# Side-chain replacements in a nanobody against a halobacterial flavin-nucleotide-binding protein

The nanobody covers two neighbouring features of this flavin-nucleotide-binding protein from Halobacteria: a loop and helix near the N terminus, and a strand near the C terminus. CDR1 lies against the loop, CDR2 reaches the helix, and CDR3 pairs with the strand through backbone hydrogen bonds. All structures and changes in binding are computed, not measured.

Target sequence: MDRVEFVYTLGMSEAEVETHLERVETGVLSLASDDDAYAIPVAHHYEDGSLYVRLSTDGSSTKLSYLEETETACLTLYDVDVSGDSWSVVVTGPLRQLSDSEREAFDAAAVNESFLELRVFDEDIEAIDLEIYELEIETIAGRKTGA

Starting nanobody: QVQLVESGGGLVQAGGSLRLSCAASGLTEIIITAAWFRRAPGKEREFVAAIVSILGRTYYADSVKGRFTISRDHAKNTVSLQMNSLRPEDTAVYYCAAALEFDLHRFTSPNFYDYWGQGTRVTVSA

This is the structural model for those sequences.
């Protein structure tokens, strides 16, 4: 058997994709401006076919520029265990900042409390300008190693 | 391998109804987007309807909106197309198709889909 011909990734079940979106609360959000990429770790929330990310916009002109200029963002969730088994879920679409009234409805439903309080790499959880964006899903795919 | 088998085609009078069914079987391949396409004689396959259950979304070609309903039965691992108010121009071979992903800009293209059934004929008489 030629080891080079092994396929190590498989499609992921619909139920598995949904489970990862619901239970894995951190991911990498990739943004783009003029063919330049910028990626940041984020907390996310998935509910009923809608995907939200919580971002700090305080103090970072680079992040703000990419948020304004990105037409299609990409959220990647993934994990690799100690045995080398892995999975990923990749979602793309435009980011839309929630309006004040939408954010108030979001808070009243206690969804903001379900966001994981994360100290994710370069974000300070104490930042005073946390904003919520919807990633309006245009593509979604899941992959995993061996079942 | 994933195999798709359509059933439910036949001859029906204009104004009538038919329900098509697509049974998915095979290994562990997983379907994110399921769709129906159709091909009238002398024409290319055209998009009819799609369902993306994980996102709670369904999509329809303009020519069938309000008359056709796509649905998925997870317990039976089937995808169905309820066709009401049928017209002679709905006469075609109907194909079930499946993809392992969803793409809002490509799901109406036959080239987006990795798996296809062999088709079931629907004939609508005047």
């Amino acid at each position: 058997m030629d080891r080079v011909e092994f396929v190590y990734t498989l499609g992921m079940s619909e139920a598995e994709v949904e489970t990862h979106l619901e239970r894995v609360e951190t991911g990498v959000l990739s943004l783009a401006s003029d063919d330049d990429a910028y990626a940041i770790p984020v907390a996310h929330h998935y509910e009923d076919g809608s995907l939200y990310v919580r971002l700090s916009t305080d103090g970072s002109s680079t992040k703000l520029s990419y948020l304004e200029e990105t037409e299609t963002a990409c959220l990647t969730l993934y994990d690799v265990d100690v045995s080398g088994d892995s999975w990923s879920v990749v979602v793309t679409g435009p980011l839309r900042q929630l309006s004040d009234s939408e954010r108030e409805a979001f808070d009243a439903a206690a969804v903001n409390e379900s966001f994981l309080e994360l100290r994710v790499f370069d974000e300070d959880i104490e930042a005073i300008d946390l904003e919520i964006y919807e990633l309006e899903i245009e593509t979604i795919a899941g992959r995993k190693t061996g079942a | 391998q994933v195999q798709l088998v359509e059933s439910g085609g036949g001859l029906v009078q204009a104004g009538g109804s038919l329900r098509l069914s697509c049974a998915a079987s095979g290994l562990t391949e997983i379907i994110i987007t399921a769709a129906w396409f159709r091909r009238a004689p002398g024409k290319e396959r055209e998009f009819v309807a799609a369902i993306v259950s994980i996102l709670g979304r369904t999509y329809y070609a303009d020519s069938v909106k309000g008359r056709f309903t796509i649905s998925r039965d997870h317990a039976k691992n089937t995808v169905s197309l309820q066709m009401n108010s049928l017209r002679p121009e709905d006469t075609a071979v109907y194909y079930c198709a499946a993809a392992l992903e969803f793409d809002l800009h490509r799901f109406t293209s036959p080239n987006f889909y990795d798996y296809w059934g062999q088709g079931t004929r629907v004939t609508v008489s005047a």

Numbering is sequential along each chain rather than by an antibody scheme. Each step modifies the template, the best design so far.

## L55D/R57S

In CDR2, Leu55 rests against target Ile137, while Arg57 hydrogen-bonds to that residue's backbone. The replacements bring a loss of predicted affinity. The variant cannot be placed reliably, but removing a hydrophobic contact and a long hydrogen-bond donor could each contribute.

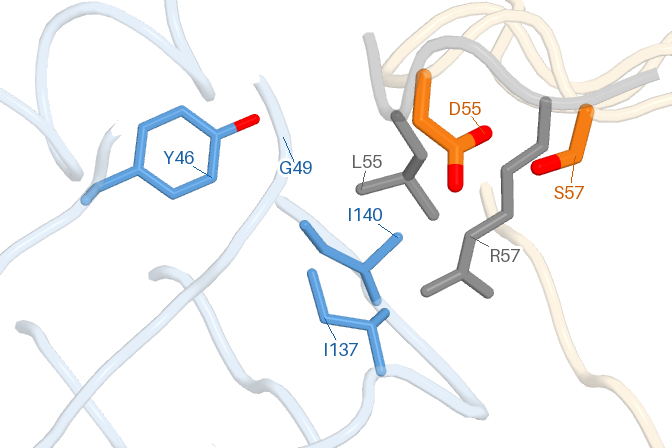
L55D/R57S near target Tyr46, Gly49, Ile137 and Ile140, with old side chains gray, new ones orange and target residues blue. Only one of the repeated predictions is pictured each time, with dashes for its possible hydrogen bonds; the text follows the consensus of the predictions, so the two can differ.

## T28A/L100I

Thr28 in CDR1 grazes target Leu10, and Leu100 in CDR3 grazes target Gly11 and Arg143. Compared with the template, the variant's modelled binding is far better, and both replacements are kept. Ala28 has no stable contact and Ile100 only brushes Gly11, but framework His74 gains a hydrogen bond to target Glu14. The benefit may be indirect, through altered seating of the nanobody.

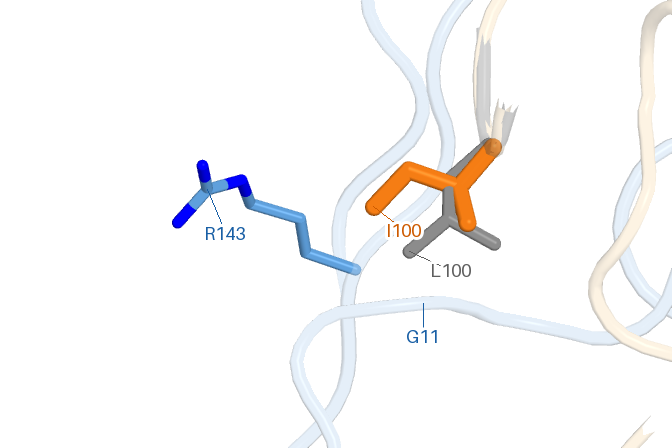
L100I beside target Gly11 and Arg143.

## H105R/S109R

In CDR3, His105 lies against target Glu138 and hydrogen-bonds to it; Ser109 has no consistent partner. The variant is predicted to bind about as tightly as the template, which stays. Neither arginine settles on the target, suggesting that the histidine's bond is dispensable here.

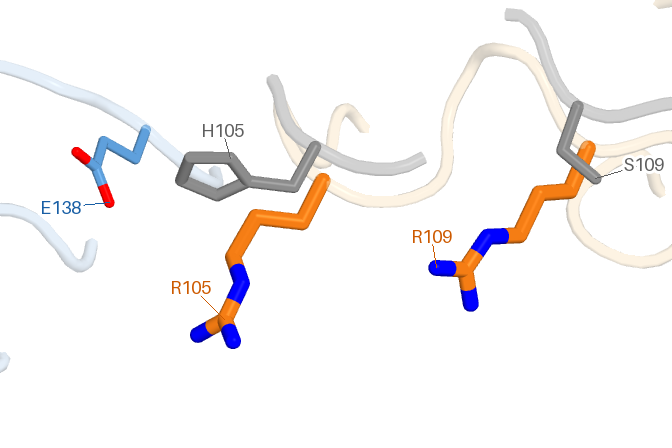
H105R/S109R with target Glu138.

## I30V/R57K

Ile30 in CDR1 contacts target Gly11 and Met12, and binder Arg57 bonds to the backbone of target Ile137. The pair makes the nanobody less adhesive in the prediction. Val30 keeps both partners, whereas Lys57 holds none. The lost bond is a plausible cause, although valine's smaller volume may also matter.

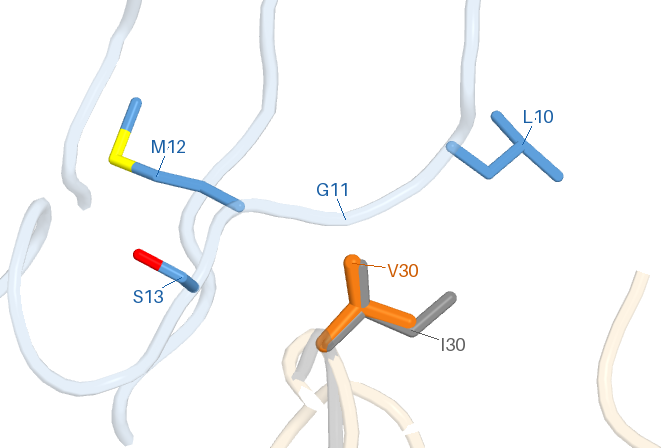
I30V beside target Leu10, Gly11, Met12 and Ser13.

## I54F/H105S

Ile54 in CDR2 sits on target Glu14, Val17 and Glu18, with backbone hydrogen bonds to Glu14 and Tyr46; binder His105 bonds to target Glu138. The variant is expected to associate about as readily as the template and is not adopted. Phe54 keeps the helix packing and reaches target Ile140, but Ser105 disengages, and binder positions 29 and 54 lose their backbone bonds to Glu14. Gains and losses may cancel.

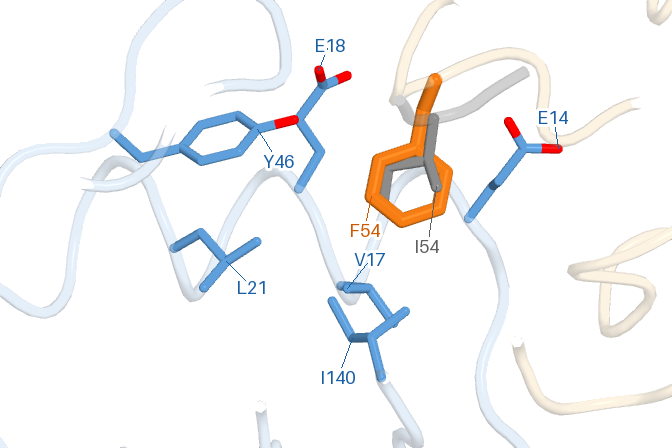
I54F among target Glu14, Val17, Glu18, Leu21, Tyr46 and Ile140.

## E29I/L104W

Glu29 in CDR1 touches target Ser13 and shares a backbone bond with Glu14. Leu104 in CDR3 both packs against and shares a backbone bond with target Glu138. When these replacements enter the template, computed binding is greatly weakened. Trp104 preserves its contacts, and Ile29 keeps Ser13 but loses the bond. Poor accommodation of the bulky indole or removal of the charge at 29 could also contribute.

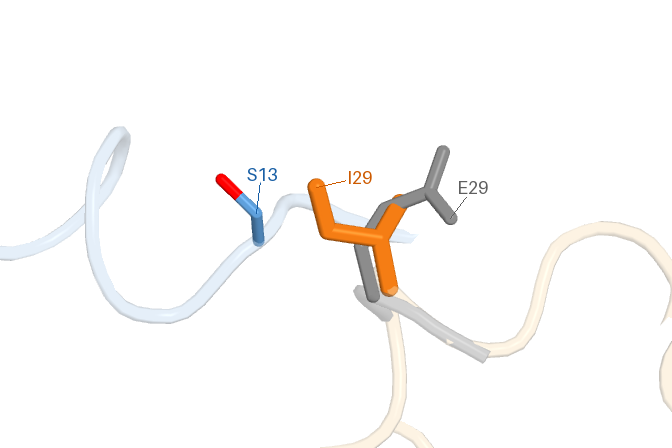
E29I beside target Ser13.

## R57L/I100T

Binder Arg57 bonds to the backbone of target Ile137, and binder Ile100 skims target Gly11. Predicted affinity falls steeply, and no dependable arrangement emerges. Leucine's side chain cannot donate arginine's hydrogen bond, and threonine makes position 100 smaller and more polar; either might be responsible.

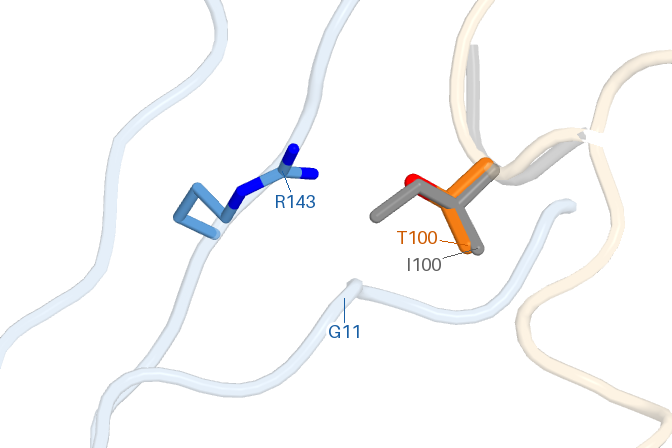
I100T with target Gly11 and Arg143.

## E101D/F102L

In CDR3, Glu101 touches target Ala141, while Phe102 contacts target Glu138 and pairs with the Ile140 backbone. Set against the template, the variant has better predicted binding and takes its place. Asp101 adds a salt bridge to target Arg143, and Leu102 extends its packing to Thr139 and Ile140. Binder Ile54 also reaches Ile140, although it and Glu29 give up their backbone bonds to the target. The shorter acid and smaller hydrophobe probably fit the strand better, but their contributions cannot be separated.

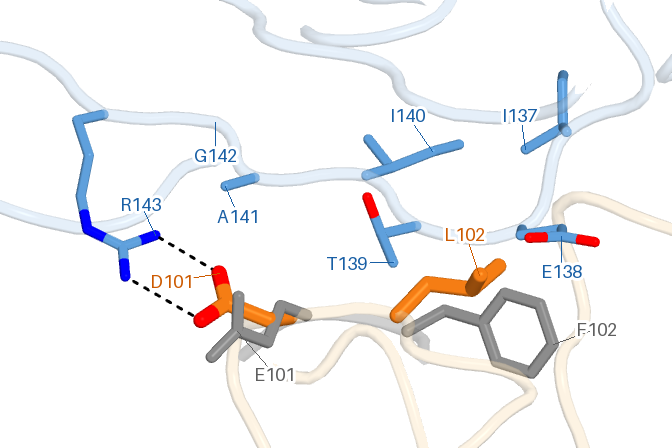
E101D/F102L along target Ile137 through Arg143.

## S53N/D103G

Ser53 in CDR2 lightly touches target Glu14, and Asp103 in CDR3 leans on target Thr139. The variant is modelled to bind far less tightly than the template. Its position is uncertain: glycine may loosen the strand-pairing segment, or asparagine may fit poorly beside the helix.

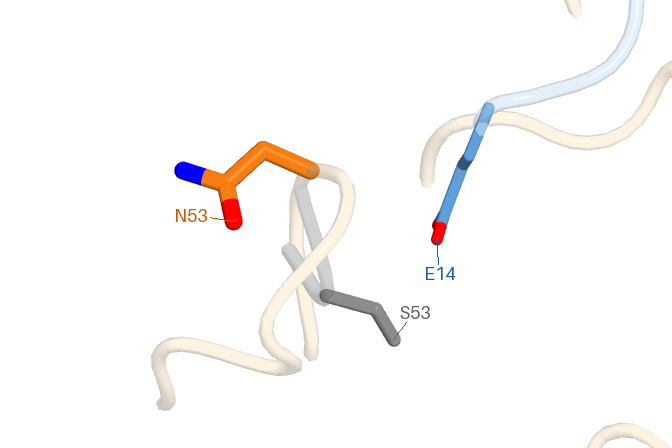
S53N near target Glu14, with the variant overlaid on the template's pose.

## I100T/L104I

Binder Ile100 now rests on target Arg143, and binder Leu104 still pairs with target Glu138. These replacements leave the nanobody with a much weaker predicted hold and no credible placement. I100T has now accompanied two large losses, suggesting a need for hydrophobic bulk, though branching near the backbone at 104 could also hurt.

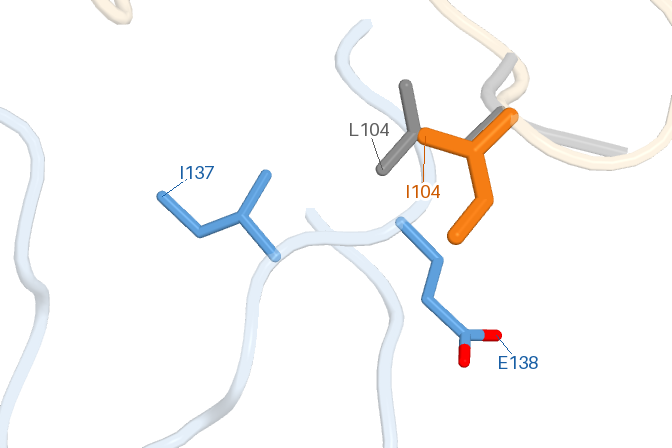
L104I beside target Ile137 and Glu138.

## I54A/L102I

Binder Ile54 bridges the target helix and Ile140, while binder Leu102 covers target Glu138 through Ile140. The variant is expected to associate far less readily than the template. Ala54 contacts only Glu14, regaining a backbone bond there, and Ile102 contacts only Ile140, keeping its own. Reduced packing at both sites is the likely cost.

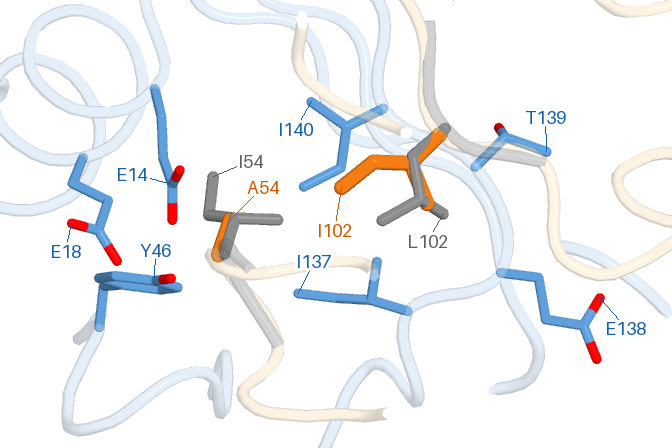
I54A/L102I with target Glu14, Glu18, Tyr46 and Ile137 through Ile140.

## E29V/S53N

Binder Glu29 lies against target Ser13, and binder Ser53 brushes target Glu14. Introducing the pair sharply weakens computed binding. Both new residues make only glancing contacts, and binder Leu102 loses target Thr139. Each position has figured in an earlier loss, so neither can be singled out.

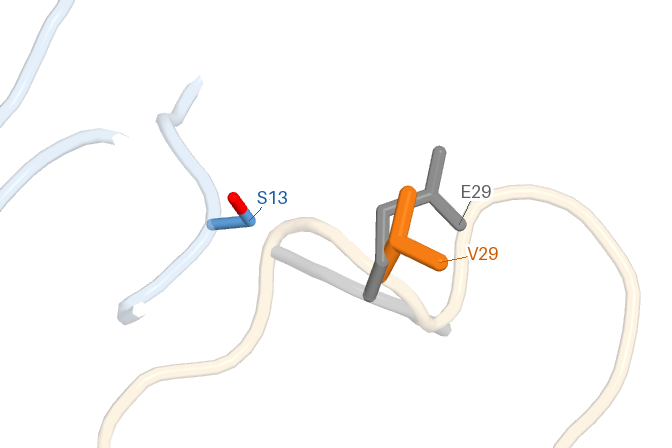
E29V beside target Ser13.

## L102V/L104K

Binder Leu102 and Leu104 pack along the target strand, pairing with the backbones of Ile140 and Glu138 respectively. The result is a large loss of predicted affinity, without a trustworthy structure. Valine may cover too little of the strand, and charged lysine may substitute poorly for leucine's nonpolar surface.

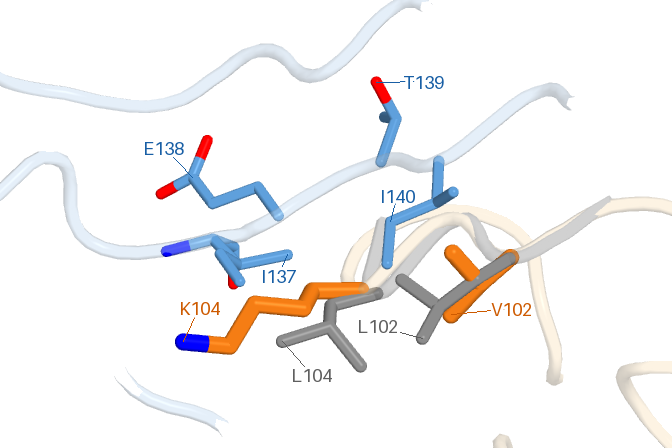
L102V/L104K overlaid on the template's pose, with target Ile137 through Ile140.

## I30V/L102M

Binder Ile30 covers target Gly11 and Met12, and binder Leu102 spans target Glu138 through Ile140. Modelled binding is worse than the template's. Both new residues keep the same partners, so the contacts do not explain the decline.

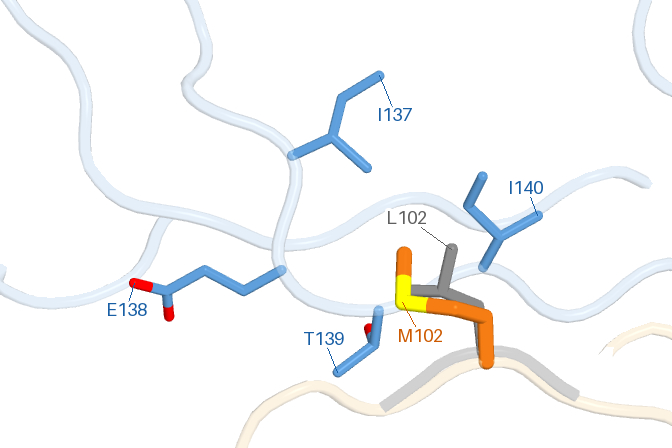
L102M along target Ile137 through Ile140.

## F107L/P110T

Neither Phe107 nor Pro110, both in CDR3, has a persistent target contact. The variant is predicted to bind more tightly and becomes the template. The new residues likewise lack stable partners, and binder Leu102 loses target Thr139. The contacts offer no explanation; a change in loop conformation is one possibility.

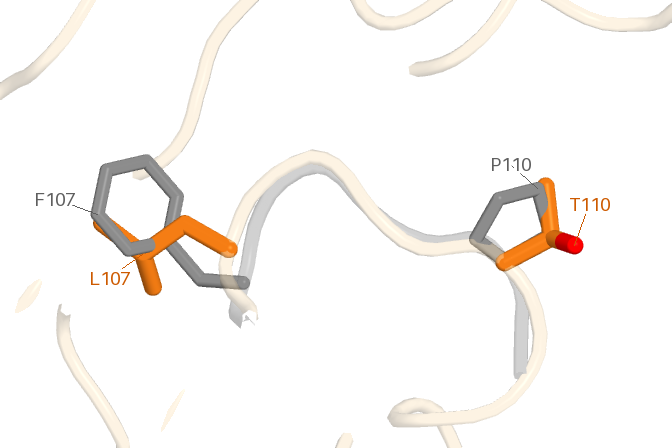
F107L/P110T, with no target residue near enough to draw.

## S53N/H105R

Binder Ser53 grazes target Glu14, and binder His105 hydrogen-bonds to target Glu138. The pair makes the nanobody less adhesive in the prediction and is discarded. Asn53 gains a backbone bond to Glu14, while Arg105 only skims Glu138 and Thr139. Because H105R was tolerated earlier, suspicion falls on S53N, although the background differs.

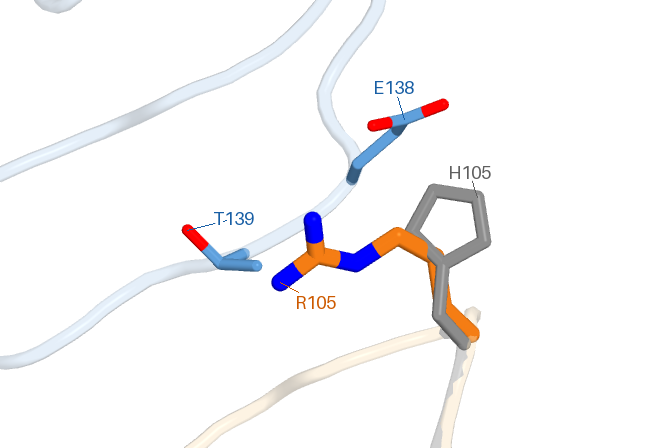
H105R beside target Glu138 and Thr139.

## T28A/L100I/E101D/F102L/F107L/P110T

The best design carries these six replacements. Its interface is confidently modelled, and its predicted binding is far better than the starting nanobody's.

Final sequence: QVQLVESGGGLVQAGGSLRLSCAASGLAEIIITAAWFRRAPGKEREFVAAIVSILGRTYYADSVKGRFTISRDHAKNTVSLQMNSLRPEDTAVYYCAAAIDLDLHRLTSTNFYDYWGQGTRVTVSA

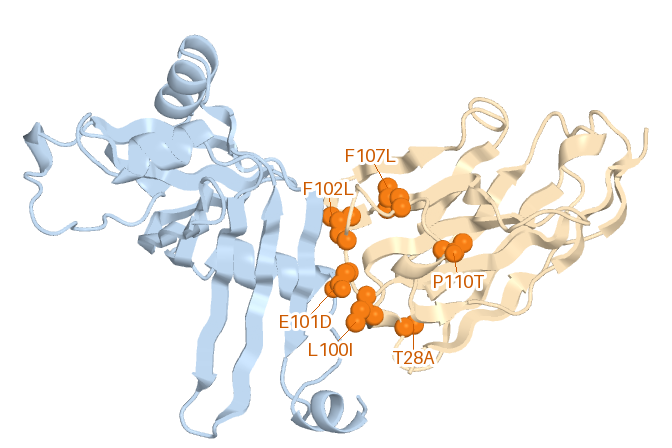
The final complex, with the target pale blue, the binder pale orange and the replaced side chains as orange spheres.

The predictions favor a CDR3 whose backbone pairs with target Glu138 and Ile140, with leucines at binder positions 102 and 104. Around them, they favor isoleucine at 100 and a short acid at 101 facing target Arg143, with Asp103 retained against target Thr139. Over the helix, binder position 54 appears to need a substantial hydrophobe. The preferred designs also keep binder Glu29 and Ile30 on the N-terminal loop, His74 by target Glu14, and Leu55 and Arg57 in CDR2, whereas His105 seems more permissive.

The predictions disfavor variants with asparagine at 53, threonine at 100, branched hydrophobes at 29, valine at 30, or replacements of Arg57, Leu102, Asp103 or Leu104. Because every replacement comes paired with another, these individual preferences remain inferences.